The target, a DUF2185 domain-containing protein from Burkholderia (possibly one domain of it), had this sequence: MATREWPFPDPQNVAVIADKRILQGQDWIAYVSHDRDDGMWQFHANRTEPLNENDASVVSLKNVTDIDSTVFALSNLPVGWHAWRSSRNSEWKTAENKDC

The starting binder was a nanobody, numbered here sequentially along its chain: QVQLVESGGGLVQAGGSLRLSCAASGRSVSDFSIGWFRQAQGKEREFVATIKRKGGRAYYTNSVKGRFTISRDDATNTVYLQMNSLKPEDTAIYYCAAYDTSSGSRSMNEDEIDYWGQGTQVTVSS

Folding the sequences together gives this model.
Amino acid sequence: MATREWPFPDPQNVAVIADKRILQGQDWIAYVSHDRDDGMWQFHANRTEPLNENDASVVSLKNVTDIDSTVFALSNLPVGWHAWRSSRNSEWKTAENKDC
Amino acid sequence: QVQLVESGGGLVQAGGSLRLSCAASGRSVSDFSIGWFRQAQGKEREFVATIKRKGGRAYYTNSVKGRFTISRDDATNTVYLQMNSLKPEDTAIYYCAAYDTSSGSRSMNEDEIDYWGQGTQVTVSS
Repeated sequence: MATREWPFPDPQNVAVIADKRILQGQDWIAYVSHDRDDGMWQFHANRTEPLNENDASVVSLKNVTDIDSTVFALSNLPVGWHAWRSSRNSEWKTAENKDC
Repeated sequence: QVQLVESGGGLVQAGGSLRLSCAASGRSVSDFSIGWFRQAQGKEREFVATIKRKGGRAYYTNSVKGRFTISRDDATNTVYLQMNSLKPEDTAIYYCAAYDTSSGSRSMNEDEIDYWGQGTQVTVSS
């Protein structure tokens, strides 16, 4: 079986929303959504409050995967689903996001 | 059928401001996530900003964050891009784009965008 270099159906340069803490190397990715309304990916740090607009920037999906390759495990997360984990080393839990 | 028409482009000095408009017809702008993309001469089209359909939250590429503001006015069926502190590297054709989830799996991937405007030129001189 040939190894896939890029497992996402999305191109490497697709625009995604990422928490600045993740982008600055100051936190780990605790929550991911694949939004139903427009198909955007969001990557949130371990926060106690919801991410607000000022806490995020839009970057390439490749930029996020270069920072934390554990998100490759979510390459098949369907549109309208989300994922979370309790620590950097925990397996992802996934579910359909009814609020999306 | 939805049509998007951009306006407000032009020539401006570095440090100046412009406001782009994206006027929609056929359907309400509130039915979509709306984004702005731009394409500089000889480069690939790149994402600039989006305003999400639900909740109206706005997100920006890092190079424009703090300088550009996207907003939506449902009464005029128009999305705006306020561009402040313009730099020569902001020179590009700016495109409005609309994404509608009613078509199934969609993303802000260029190939998945439902509707594009014709574009408006922004030129920032040094």

The site combined an acidic loop, where the target's Asp35, Asp37 and Asp38 surrounded Arg36, with a nonpolar patch formed by Ala15, Ile17, Ala56 and Val58, and bordered by Glu53. The nanobody met the loop with CDR1, CDR2 and CDR3, and the patch with CDR2 and framework residues. Every structure and binding outcome described here was computed, not measured.

The first mutant combined Tyr59Trp in CDR2 with Thr101Asn and Met108Leu in CDR3. Tyr59 had rested on the target's Ile17 and Ala56, Thr101 on its Arg36, Asp37 and Asp38, and Met108 on its Met40. The mutant was predicted to bind far worse than the start. It could not be placed reliably on the target, and no single mutation could be blamed.

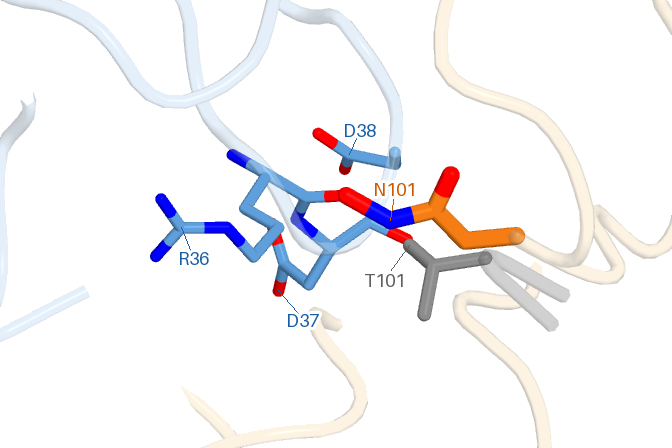
Thr101Asn is shown beside target Arg36, Asp37 and Asp38, with the old side chain gray, the new one orange and the target's residues blue. These views use one predicted model apiece and draw its polar contacts as dashes; a bond that most other predictions lack is treated as absent in the text.

Arg53Tyr, Tyr59Trp and Thr101His came next. Arg53, in CDR2, had only grazed the target's Asp37, while the other two positions had their starting contacts. The result was a large predicted loss. Tyr53 and His101 both lay against Asp37, but position 101 lost target Arg36 and Asp38. Trp59 added target Leu51 and Glu53 to its contacts, while the binder's Arg57 left Glu53. A bulkier ring may have displaced its neighbor, though the three effects could not be separated.

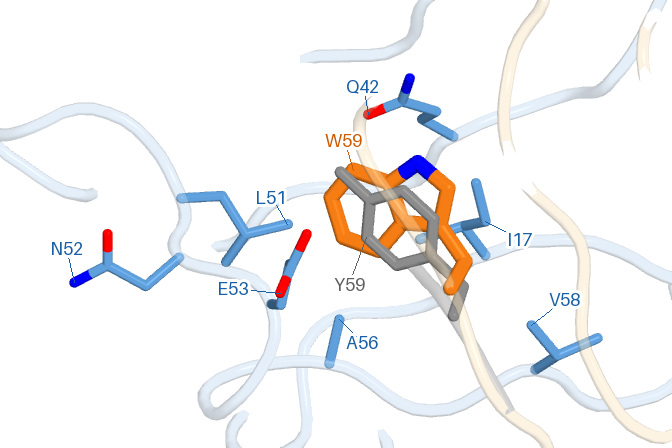
Tyr59Trp is shown with target residues including Ile17, Leu51, Glu53 and Ala56.

Lys52Tyr replaced a CDR2 lysine that formed salt bridges with the target's Asp35, Asp37 and Asp38. This mutant was a far poorer predicted binder, with no dependable bound arrangement. A neutral ring probably could not stand in for a positive charge among clustered carboxylates.

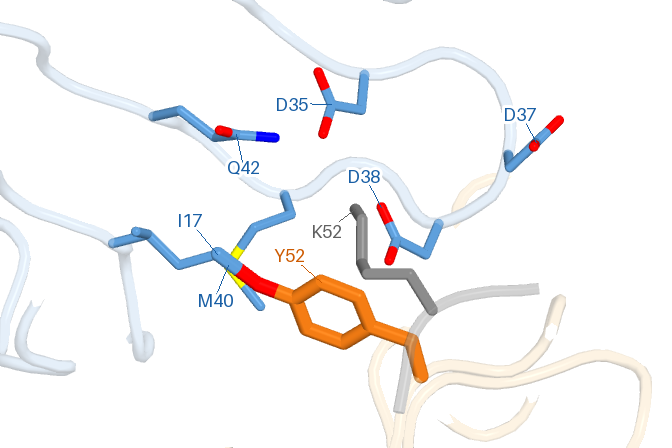
Lys52Tyr is shown with target residues including Asp35, Asp37 and Asp38.

Arg57Phe changed a CDR2 residue that hydrogen-bonded to the backbone of target Leu51 and leaned on Glu53. It was predicted to bind worse. Phenylalanine still reached Glu53 but could not make the hydrogen bond, and losing that bond and a positive charge beside a glutamate was the likely cost.

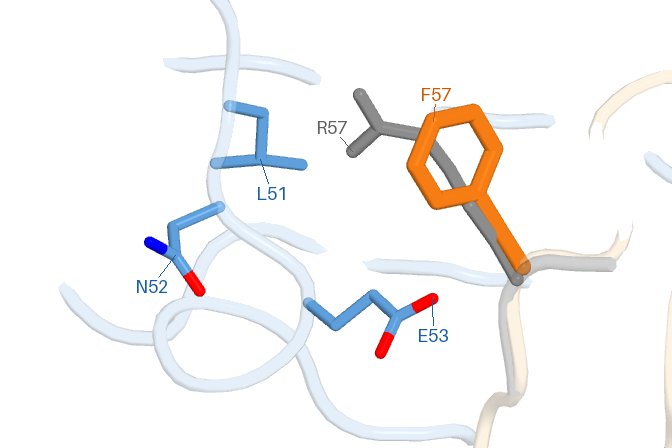
Arg57Phe is shown beside target Leu51, Asn52 and Glu53.

Arg57Tyr put a ring with a hydroxyl in place of the same arginine. The predicted loss was large. Tyr57 also touched target Glu53 without bonding to Leu51, suggesting that the hydroxyl was no substitute for arginine's long, charged donor. The contacts did not explain why it fared worse than phenylalanine.

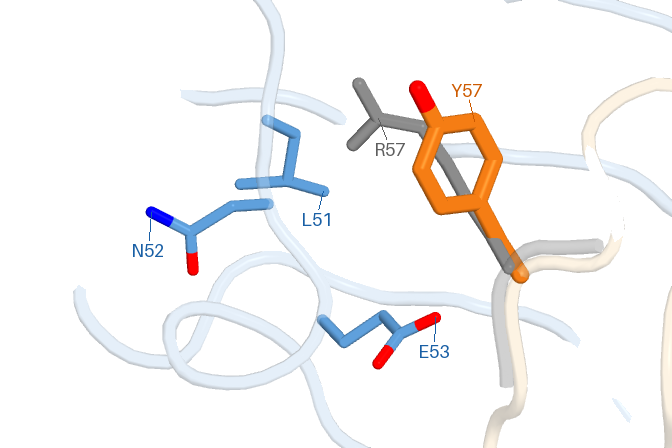
Arg57Tyr is shown beside target Leu51, Asn52 and Glu53.

Thr101Asp altered the CDR3 threonine lying along the target's Arg36, Asp37 and Asp38. The mutant was predicted to bind far worse, and its placement was uncertain. Repulsion from the two aspartates probably outweighed any attraction to the arginine.

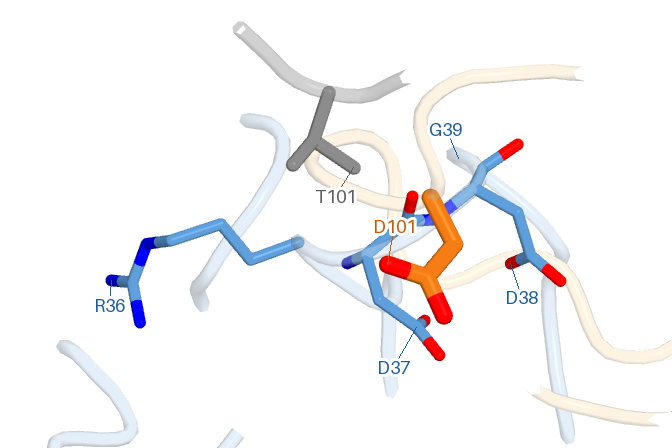
Thr101Asp, laid onto the earlier design's pose, is shown with target Arg36, Asp37, Asp38 and Gly39.

Ala58Thr enlarged a CDR2 residue whose backbone hydrogen-bonded to target Glu53. It brought a predicted gain and became the best design so far. Thr58 kept that bond and added another through its side chain, and the binder's Tyr59 now touched Glu53 too. Fuller contact around the glutamate probably helped, whether or not the hydroxyl itself was needed.

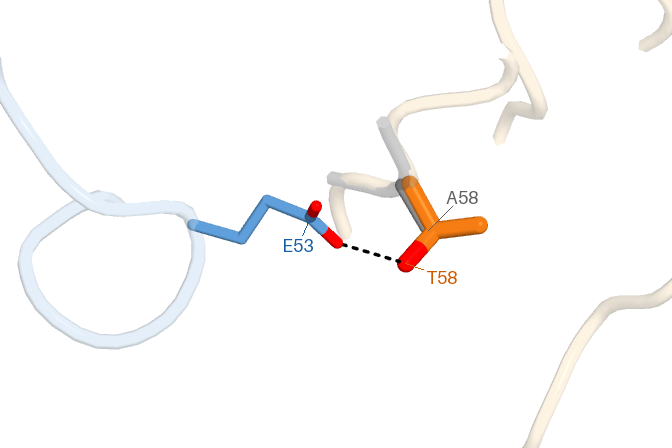
Ala58Thr is shown beside target Glu53.

On that design, Tyr99Ile replaced a CDR3 ring resting against target Asp38. Predicted binding was essentially unchanged, and the mutation was not kept. Isoleucine made the same contact, so the ring seemed to offer nothing special.

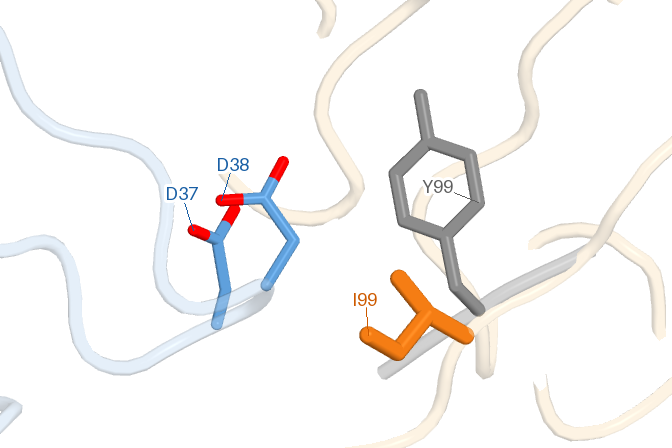
Tyr99Ile is shown beside target Asp37 and Asp38.

Arg53Asn shortened a side chain that, in the best design so far, lay against target Asp37. The mutant was a poorer predicted binder. Asn53 hardly reached Asp37, and the framework's Lys65 lost contact with target Asn54. Arginine's length and charge probably suited the acidic loop better.

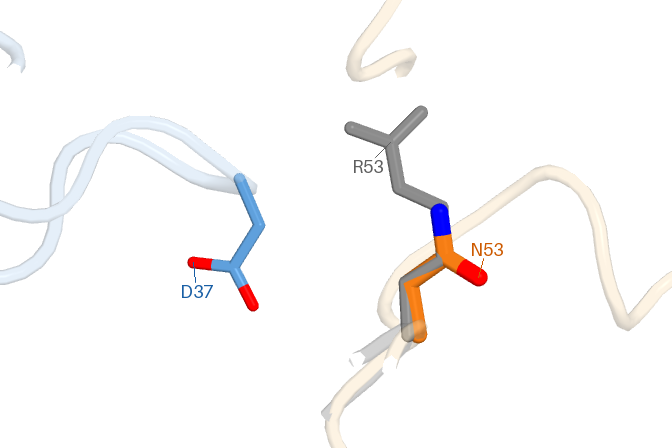
Arg53Asn is shown beside target Asp37.

Tyr59Met exchanged the ring covering target Ile17, Glu53 and Ala56 for a flexible chain. It was predicted to bind far worse. No trustworthy complex emerged, so the idea that this surface needed tyrosine's particular shape remained an inference.

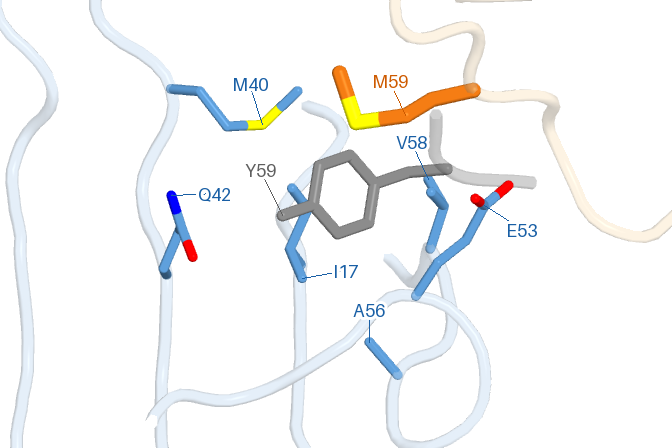
Tyr59Met is shown with target residues including Ile17, Glu53 and Ala56.

Thr101Pro, Ser105Arg and Met108Trp changed CDR3 together. Thr101 had hydrogen-bonded to the backbone of target Arg36 and Asp37 and touched Asp38, Ser105 had no consistent partner, and Met108 lay on target Met40. The mutant was predicted to bind better and became the best design so far. Pro101 kept only a contact with Asp37, and Arg105 brushed target Gly39 and Val79. Trp108 still covered Met40 but also touched and hydrogen-bonded to Asp38.

Elsewhere, the salt bridge to Asp37 passed from the binder's Lys52 to Arg53, the backbone of its Lys54 bonded to Asp37, and its Ser33 lost a bond to Asp38. Tryptophan's double role, a stiffer loop and added positive charge were all plausible contributors, but this mutant could not distinguish them.

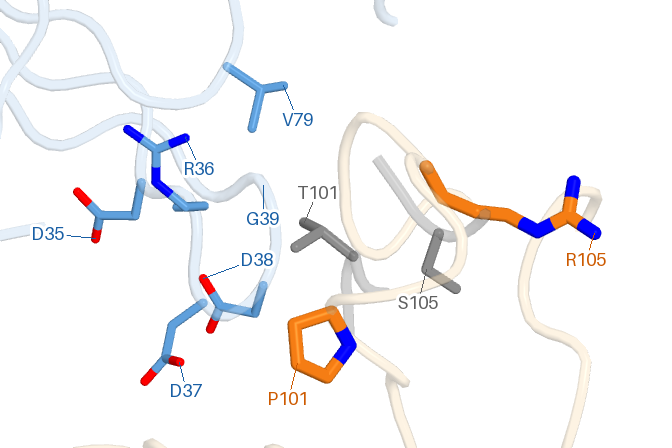
Thr101Pro and Ser105Arg are shown with target Asp35 through Gly39 and Val79.

Lys52Ser removed the lysine now bridging target Asp35 and Asp38. A large predicted loss followed. Serine managed a hydrogen bond to Asp38, but the salt bridges were gone, as was the backbone pairing of the binder's Tyr60 with target Val58. With both a large and a small neutral residue faring badly here, the charge seemed to anchor the wider interface.

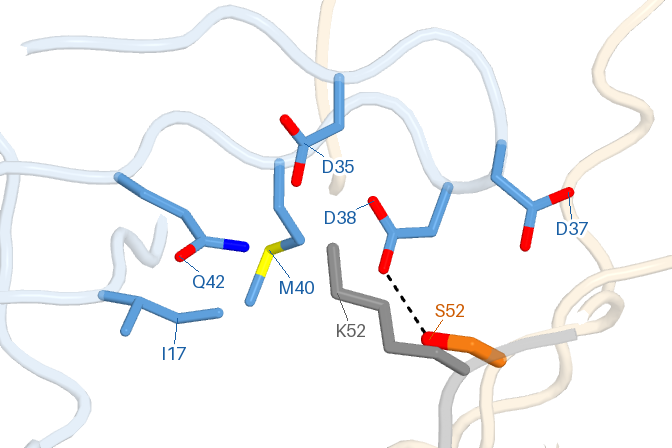
Lys52Ser is shown with target residues including Asp35, Asp37 and Asp38.

Tyr99Ile was tried again in the altered CDR3, where the tyrosine touched both target Asp37 and Asp38. This time it gave a better predicted binder, which became the best design so far. Ile99 touched only Asp38. The binder's Ser33 regained its bond to Asp38, Lys52 took back Asp37 from Arg53, and Arg106 left target Pro9 and Asp10 to bond to the backbone of Arg36. The smaller residue may have let the remodelled loop settle, which would explain why the same mutation had been neutral earlier.

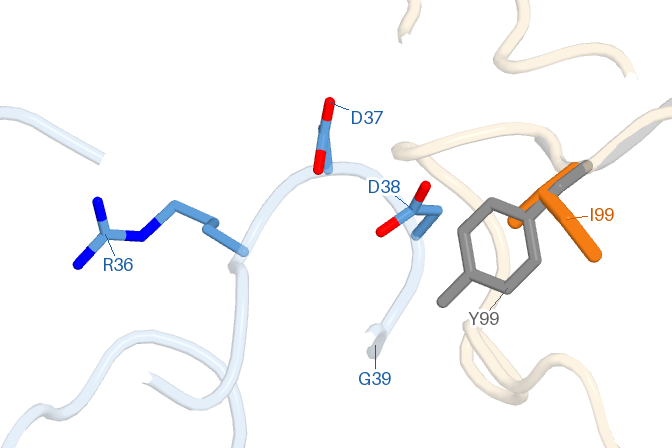
Tyr99Ile is shown beside target Arg36, Asp37, Asp38 and Gly39.

Lys54Arg, Thr58Val and Ile99Val were then combined. Lys54, in CDR2, had hydrogen-bonded to target Asp37 and Asp99 and touched Cys100, Thr58 had bonded to Glu53, and Ile99 had touched Asp38. Predicted binding stayed about level, and none was kept. Arg54 traded its hydrogen bonds for a salt bridge to Asp37, which Arg53 also gained and Lys52 lost. Val58 in the binder kept only the backbone bond, and Val99 still met Asp38. Gains and losses may have cancelled.

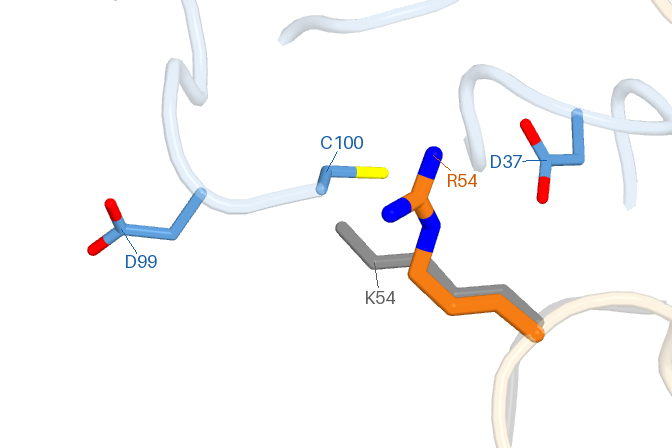
Lys54Arg is shown beside target Asp37, Asp99 and Cys100.

Another mutant carried Tyr59Phe, Ile99Phe and Asn109Tyr. The old residues had touched, respectively, the target's Ile17, Glu53 and Ala56, its Asp38, and its Pro11. It was a far poorer predicted binder. All those contacts survived, and Phe99 added Asp37, but the binder's Ser33 lost its bond to Asp38 and Lys52 its bridge to Asp37. The same links had been missing with tyrosine at 99 in this CDR3, so a ring there may have interfered. The lost hydroxyl at 59 or the bulk at CDR3 position 109 could also have mattered.

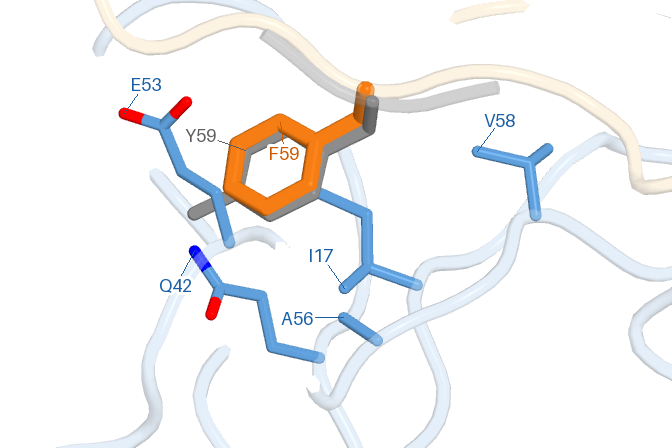
Tyr59Phe is shown with target residues including Ile17, Glu53 and Ala56.

Thr58Tyr replaced the threonine bonded to target Glu53 through both backbone and side chain. There was no real predicted change, and threonine stayed. Tyr58 lay against Glu53 without either bond, while the binder's Arg57 gained a salt bridge to it. The glutamate could apparently be satisfied in more than one way.

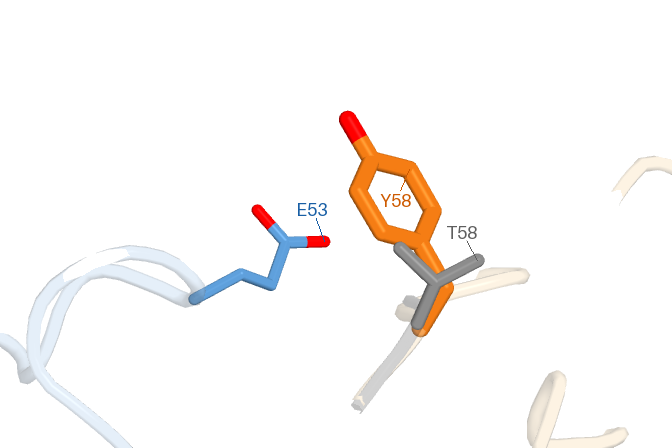
Thr58Tyr is shown beside target Glu53.

Trp108Met restored the original residue where tryptophan had spanned target Asp38 and Met40. The mutant was predicted to bind worse. Methionine reached only Met40, and the binder's Lys52 and Lys54 lost their links to Asp37, although Arg53 gained one. This single reversal supported a contribution from tryptophan itself, probably because its ring offered both a nonpolar face and a hydrogen-bond donor.

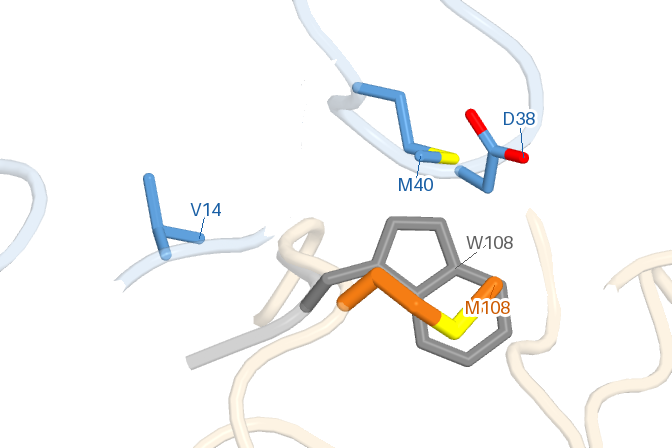
Trp108Met is shown beside target Val14, Asp38 and Met40.

Tyr59Leu put a branched aliphatic residue where the ring had covered target Ile17, Glu53 and Ala56. The outcome was a large predicted loss. Leu59 reached only Ile17, and the binder's Arg57 left Leu51 and Glu53 for target Gln42. As with methionine, nonpolar character alone seemed insufficient, and tyrosine may also have held its neighbor in place.

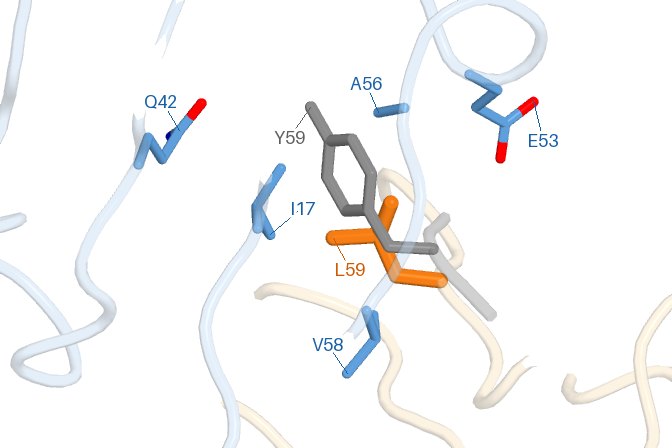
Tyr59Leu is shown with target residues including Ile17, Gln42, Glu53 and Ala56.

The best design overall carried Ala58Thr, Tyr99Ile, Thr101Pro, Ser105Arg and Met108Trp. It had a confidently modelled interface and was predicted to bind far better than the start: QVQLVESGGGLVQAGGSLRLSCAASGRSVSDFSIGWFRQAQGKEREFVATIKRKGGRTYYTNSVKGRFTISRDDATNTVYLQMNSLKPEDTAIYYCAAIDPSSGRRSWNEDEIDYWGQGTQVTVSS

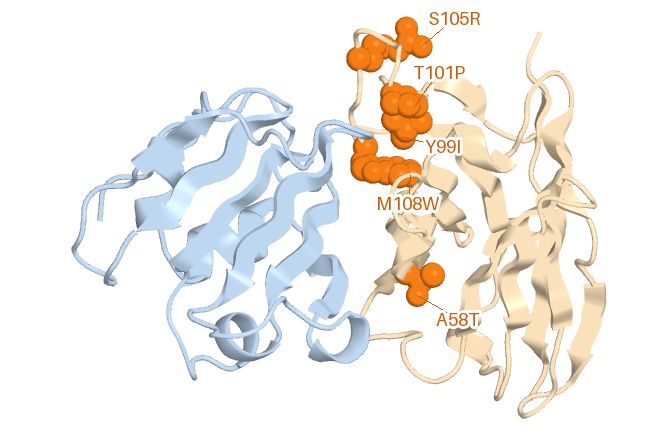
The whole final complex is shown with the target pale blue, the binder pale orange and the side chains that differ from the start as orange spheres.

Taken together, the predictions favored positive charge and hydrogen-bond donors against the target's acidic loop: Lys52 among Asp35, Asp37 and Asp38, Arg53 nearby, and Trp108 spanning Asp38 and Met40. In the remodelled CDR3 they preferred a compact, branched residue to tyrosine at binder position 99. Pro101 and Arg105 belonged to the best design but were never tested alone.

On the other side of the site, the predictions favored Tyr59 over the target's Ile17, Glu53 and Ala56, and Arg57 reaching the backbone of Leu51. Position 58 preferred threonine to alanine but also tolerated tyrosine. The framework's Phe47 and Tyr60 met target Val58 and were never varied. The changes to avoid were neutral residues at binder position 52, asparagine at 53, rings at 57 and an acid at 101. Replacing Tyr59 also looked risky, since every mutant that did so was a far poorer predicted binder, although only methionine and leucine were tested there alone.